Target, a PqqD family protein from Hyphomicrobiales: MDSISEDACFEPVSNLEVSEVPDGFVIYDEPNGKVHYLNPTAAIIYSLCNGKKTVADIQSFIRSAYETDEKTELDGFFQELSDANLIVKRK

Starting antibody Fv, numbered sequentially along each chain: VH: EVKLVESGGGLVQPGGSLRLSCATSGFTLSRAIMAWVRQPPGKALEWLAFIKKGSKGPTTDYSASVKGRFTISRDNSQSILYLQMNTLRAEDSATYYCARFTLRDGKSYYWGQGTLVTVSA VL: QVLMTQTPLSLPVSLGDQASISCRSSQSISEIILRLFFEWYLQKPGQSPKLLIYKASNRASGVPDRFSGSGSGTDFTLKISRVEAEDLGVYYCFQLLIDSATFGGGTKLEIK

A model of the two together, with the target as the first chain:
Amino acid sequence: MDSISEDACFEPVSNLEVSEVPDGFVIYDEPNGKVHYLNPTAAIIYSLCNGKKTVADIQSFIRSAYETDEKTELDGFFQELSDANLIVKRK
Amino acid sequence: EVKLVESGGGLVQPGGSLRLSCATSGFTLSRAIMAWVRQPPGKALEWLAFIKKGSKGPTTDYSASVKGRFTISRDNSQSILYLQMNTLRAEDSATYYCARFTLRDGKSYYWGQGTLVTVSA
Amino acid sequence: QVLMTQTPLSLPVSLGDQASISCRSSQSISEIILRLFFEWYLQKPGQSPKLLIYKASNRASGVPDRFSGSGSGTDFTLKISRVEAEDLGVYYCFQLLIDSATFGGGTKLEIK
């Protein structure tokens, strides 16, 4: 698997049905017959992936909002969302 | 126990400069999202700037109304937030607040009491 | 980018009345981001703003339960079930974005 560049910008995969639930998102991927659950952190990251903000921008915002230096929880969320075909790198 | 105290306001002529300070305590300034917000007399609140932690030092954002004229910065060792205001105009007359935005404690903003800036010929 | 339209600008009430204040965010970003970072503030005369509601519906510490916030899509509402004298002042809605923020124009809650 290719590593996620901090300079990369992601946007949501089209044609997914997204529902807000109390503890995050439920995303229905009808073409692949899958249902994805995003916890609160993953839901925030997914929502910030607008094709314009870099991975670094999003990580810095989240770390600052929670006033933490912890890296490991955030580094994997982009990879997991990408591996699940919920976000795609913008050209 | 979080405290924010603004200072440095006063009377200044159009075209002049002024530096505001915000003394902070009760949290780690270097990790926080800090803002400057102003309120002209009798008017609405206006967000001006953010400073937050970035991977290679602090990152900053500005409203269109002040971009290029105002600079937000901080001294983490002294726990002081700054707003450098250049090329001041009459419409910059306002009470200026510093604020801490955080999701850590379930609260969004902690506010100072404000410092008054008057730009008058 | 996000515009915040707050109504009404002035809301005269009698003590004990229910009051309702509306705020609409422009539809230019994700509705979850709008809701997660949507807040209500009260500013009493001569004071700094104080947080009432965060995440659109959660009361801040020390805020009485007569205050409630709600939102659907881009439309948000603050309700006060029985207005008291200490509730008078100017109410602001607030939208945080990753690199900017916007306050509504304010609603002055005042006695008839």

Every structure and outcome here comes from computation, not from measurement.

## Light R35P

Light R35 in CDR-L1 only grazes target E20. What does light R35P do?

The variant scores level with the start, which remains the current lead. Proline also grazes target E20. Light I32 gains target V18, while light I33 loses target L48 and heavy R31 loses its salt bridge to target D69. The arginine apparently contributes little.

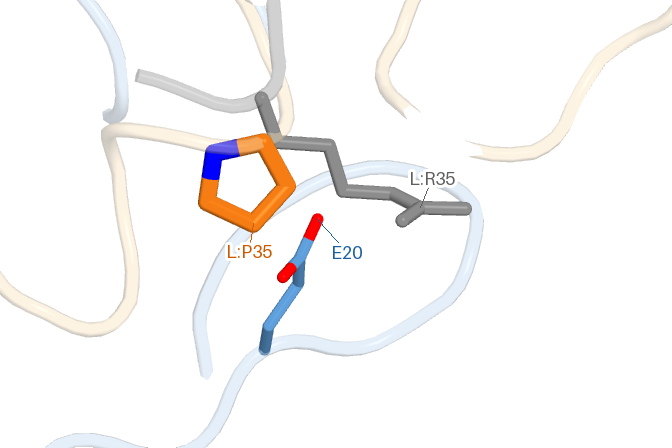
Light R35P beside target E20, with the old side chain gray, the new one orange and the target blue. Here and below, any dashes link polar atoms that lie close in one sampled model; the text goes by what most predictions agree on, which may be fewer bonds.

## Heavy I33L, light I33L/F37L

Heavy I33 lies against target F61, S64 and A65, light I33 against target S47 and L48, and light F37 against target F61. What if all three become leucine?

This is predicted to improve binding and becomes the current lead. Heavy L33 gives up target F61 but forms a backbone hydrogen bond with target S64. Light L33 adds target I44, and light L37 makes only glancing contact. Heavy K52, T59 and L103 gain contacts along target S60–S64, though heavy T102 loses its bond to target E67. The loops may fit this helix better, but no substitution can be credited alone.

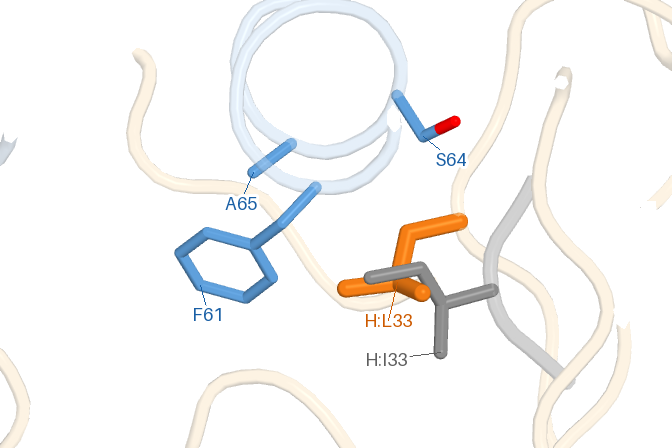
Heavy I33L with target F61, S64 and A65.

## Heavy A32L/L103I, light L37I

Heavy L103 covers target F61, A65 and Y66, whereas heavy A32 and light L37 scarcely reach the target. How does heavy A32L/L103I with light L37I fare?

It scores below the current lead. Heavy L32 meets target E67 and heavy I103 keeps leucine's partners, but light I37 has no stable contact and heavy T59 loses its hydrogen bond to target S60. These modest changes reveal no clear cause.

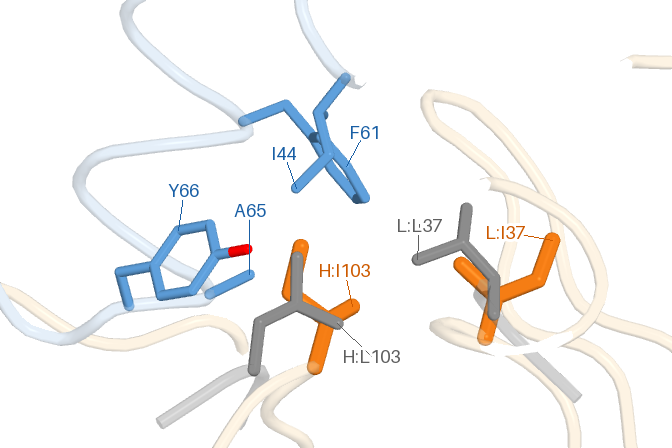
Heavy L103I and light L37I with target I44, F61, A65 and Y66.

## Heavy T59I, light I98F/D99W

Heavy T59 hydrogen-bonds to target S60, light I98 nestles among target L48, K53, D57, I58 and F61, and light D99 pairs with target K53. Do isoleucine, phenylalanine and tryptophan, respectively, suit these sites?

The calculation strongly disfavors them, and no reliable pose emerges from which to read contacts. Removing two polar partners while crowding CDR-L3 with rings is a plausible cause.

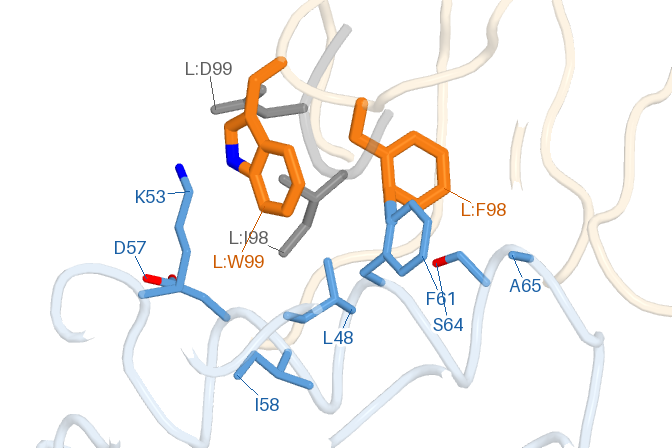
Light I98F/D99W with target residues including L48, K53, I58 and F61.

## Light R35Y

In the current lead, light R35 forms a salt bridge with target E20. What happens with uncharged tyrosine?

Predicted binding is essentially unchanged, and arginine stays. Tyrosine hydrogen-bonds to target E20 and leans on target F25. These contacts may compensate, or the bridge may simply matter little.

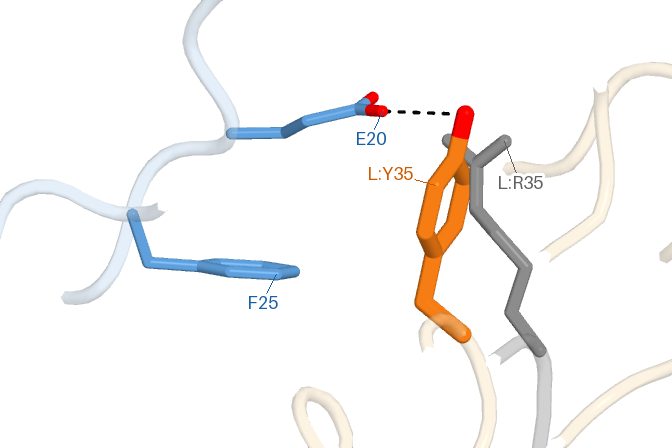
Light R35Y with target E20 and F25.

## Heavy T102V, light I32P/R35T

Heavy T102 hydrogen-bonds to the backbone of target A65, light I32 touches target F25, and light R35 pairs with target E20. What follows from heavy T102V with light I32P/R35T?

The combination is predicted to impair binding. Valine lacks the hydroxyl for the hydrogen bond, proline makes no lasting contact, and threonine merely brushes target E20. Since light position 35 tolerates other substitutions, the first two losses are the likelier causes.

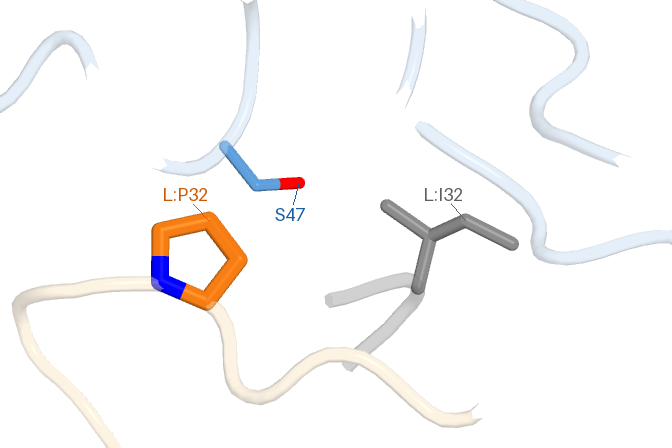
Light I32P near target S47, with the old binder laid onto the new pose.

## Light L33A

Light L33 spans target I44, S47 and L48. What does trimming it to alanine do?

The variant scores about the same, and leucine is kept. Alanine reaches only target S47, suggesting that the two hydrophobic contacts are dispensable here.

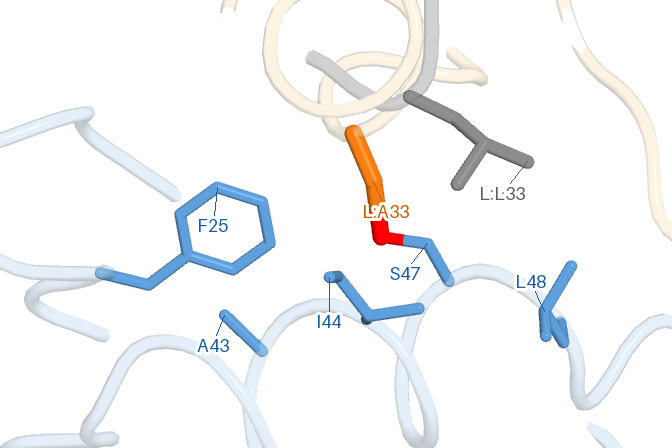
Light L33A with target residues including I44, S47 and L48.

## Light D99N

Light D99 forms a salt bridge with target K53. How does asparagine, similar in shape but neutral, compare?

It scores below the current lead. Asparagine hardly contacts the lysine, so the negative charge probably holds this pair together.

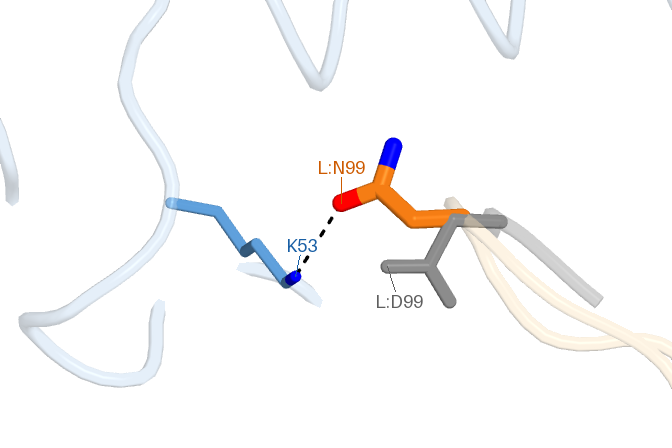
Light D99N beside target K53.

## Heavy D105E

Heavy D105 in CDR-H3 has no persistent target contact. Does lengthening it to glutamate matter?

The calculation favors heavy D105E, and this variant becomes the current lead. Glutamate has no persistent contact either, so the contacts do not explain the gain.

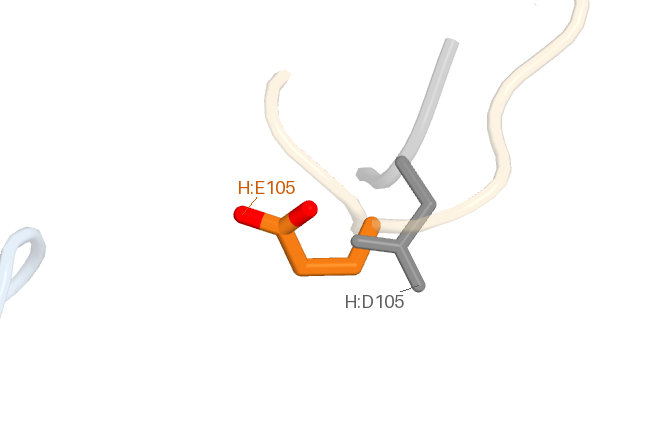
Heavy D105E, with no target residue near enough to draw.

## Heavy S55K/L103V, light R35G

Heavy S55 hydrogen-bonds to target E6, heavy L103 covers target F61, A65 and Y66, and light R35 pairs with target E20. What is the net effect of heavy S55K/L103V with light R35G?

Binding is predicted to be impaired. Lysine gains a salt bridge to target E6, but glycine forfeits the one to target E20, and valine no longer reaches target F61. Light S30, I32 and L33 also shed contacts. Shorter reach in CDR-H3 and a looser CDR-L1 could both contribute.

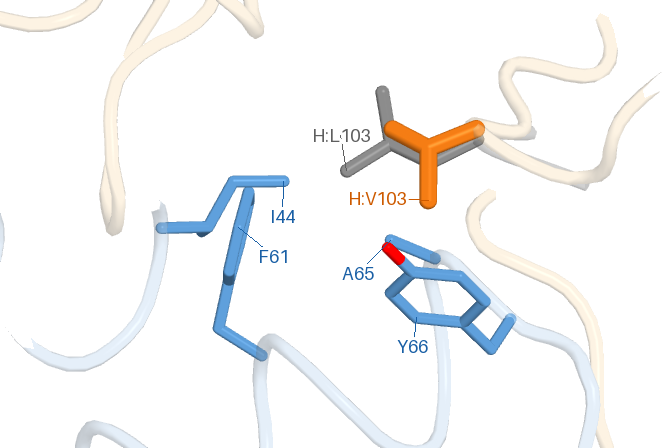
Heavy L103V with target I44, F61, A65 and Y66.

## Heavy L33V/R104E, light L96V

Heavy L33 sits on target S64 and A65, heavy R104 touches target Y66 and pairs with target E67, and light L96 meets target F61. How does heavy L33V/R104E with light L96V score?

It falls far below the current lead. Heavy E104 puts a negative charge beside target E67, heavy V33 loses the backbone bond to target S64, and light V96 has no firm contact. Repulsion and lost packing probably add up, though their shares are unknown.

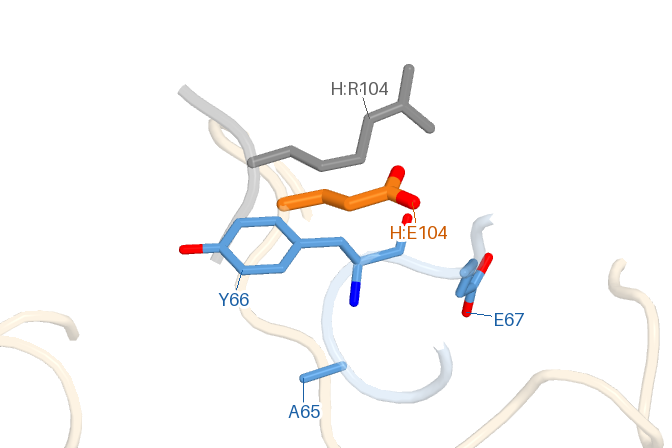
Heavy R104E with target A65, Y66 and E67.

## Light D99S

Light D99 still pairs with target K53. Can serine's small hydroxyl side chain take its place?

Light D99S is predicted to impair binding greatly. The salt bridge disappears, and light S30 and I32 lose target S47 and A43, respectively. Together with the asparagine variant, this suggests that polarity cannot replace charge here.

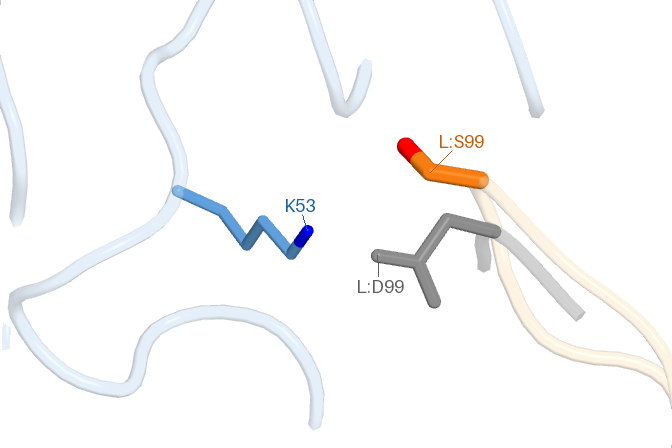
Light D99S beside target K53.

## Light L33F

Light L33 rests on target I44, S47 and L48. What does the larger phenylalanine bring?

It is disfavored by the calculation. The ring keeps target S47 and L48 but loses target I44, and hydrogen bonds vanish between light S30 and target S47 and between heavy S55 and target E6. Since alanine is tolerated, excess bulk may be displacing the binder.

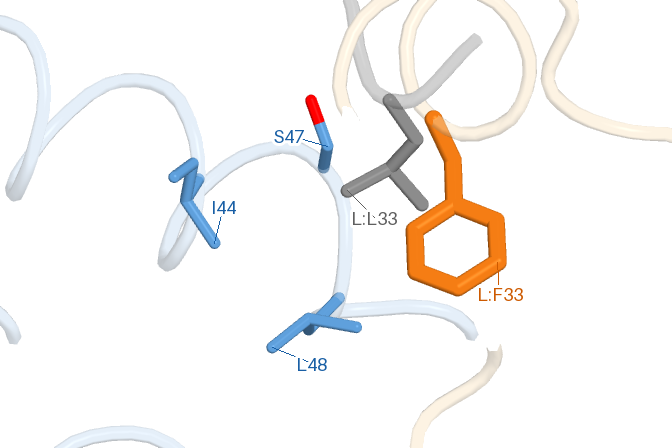
Light L33F with target I44, S47 and L48.

## Heavy L33Q

Heavy L33 contacts target S64 and A65, bonding to the serine backbone to backbone. What if it becomes polar glutamine?

The variant scores far below the current lead. Glutamine still touches target S64, but the backbone bond and the contact with target A65 are gone, and CDR-L1 contacts shift. Leucine's nonpolar fit may be what positions the main chain for bonding.

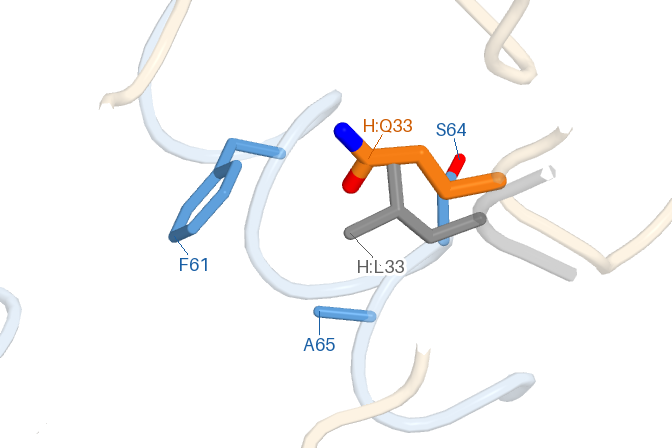
Heavy L33Q with target F61, S64 and A65.

## Heavy L33I/T59E, light L37H

Heavy L33 bonds to target S64, heavy T59 bonds to target S60, and light L37 skims target I44 and F61. What comes of heavy L33I/T59E with light L37H?

The calculation strongly disfavors it, although histidine hydrogen-bonds to target Y66. Heavy I33 regains target F61 but lacks the backbone bond, as at the start. Heavy E59 loses its bond and lies near the acidic target D57. Repulsion and a poorer fit around target S64 are both plausible causes.

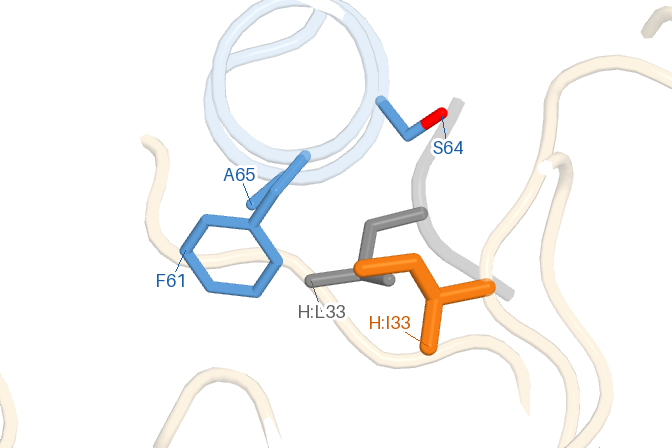
Heavy L33I with target F61, S64 and A65.

## Heavy K52Y/K53P, light R35K

Heavy K52 touches target S64, heavy K53 makes backbone hydrogen bonds to target S60 and S64, and light R35 pairs with target E20. Where does heavy K52Y/K53P with light R35K land?

It scores far below the current lead. Tyrosine meets target F61, proline keeps only the bond to target S60, and light K35 has no consistent contact. Heavy L33 also loses its backbone bond. Proline, rigid and lacking an amide hydrogen, may disrupt this network, though its effect is not isolated.

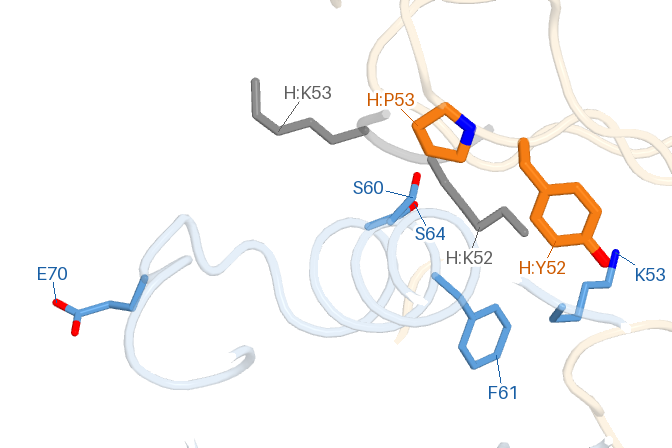
Heavy K52Y/K53P with target K53, S60, F61, S64 and E70.

## What the predictions favor

The best design carries heavy I33L/D105E and light I33L/F37L. It scores far above the start, and its predicted interface is moderately confident.

Its sequence is: VH: EVKLVESGGGLVQPGGSLRLSCATSGFTLSRALMAWVRQPPGKALEWLAFIKKGSKGPTTDYSASVKGRFTISRDNSQSILYLQMNTLRAEDSATYYCARFTLREGKSYYWGQGTLVTVSA VL: QVLMTQTPLSLPVSLGDQASISCRSSQSISEILLRLLFEWYLQKPGQSPKLLIYKASNRASGVPDRFSGSGSGTDFTLKISRVEAEDLGVYYCFQLLIDSATFGGGTKLEIK

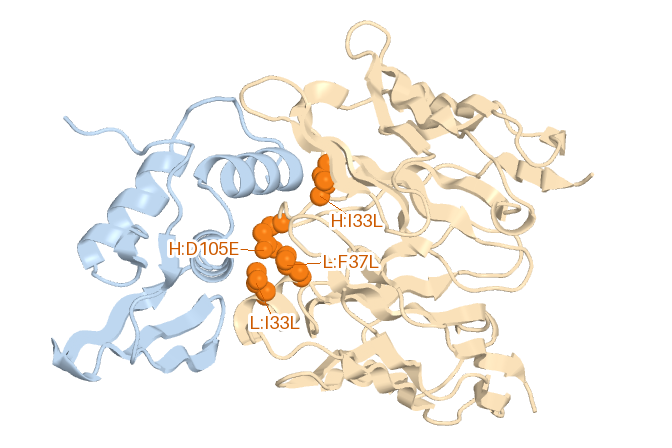
The final complex, with the target pale blue, the binder pale orange and side chains that differ from the start as orange spheres.

The predictions favor a close fit along target S60–Y66. Leucine is preferred at heavy 33, where it alone among the residues tried makes the backbone bond to target S64. Heavy K53, T59 and T102 add hydrogen bonds, while the aliphatic heavy L103, light L96 and light I98 surround target F61. These six positions are tested only in combinations.

Around this core, the favored designs match charges: light D99 faces target K53, the best-supported pair, and heavy R100 and R104 face target E67. Glutamate is favored over aspartate at heavy 105 for no visible reason. Light I32 and L36 cover a hydrophobic patch around target F25, while light 33 tolerates alanine and light 35 tolerates proline or tyrosine.

The calculation disfavors a neutral residue at light 99, glutamine at heavy 33 and phenylalanine at light 33. With less certainty, it also argues against acids near target D57 or E67, shorter side chains around target F61, large rings at light 98 and 99, and proline at heavy 53 or light 32.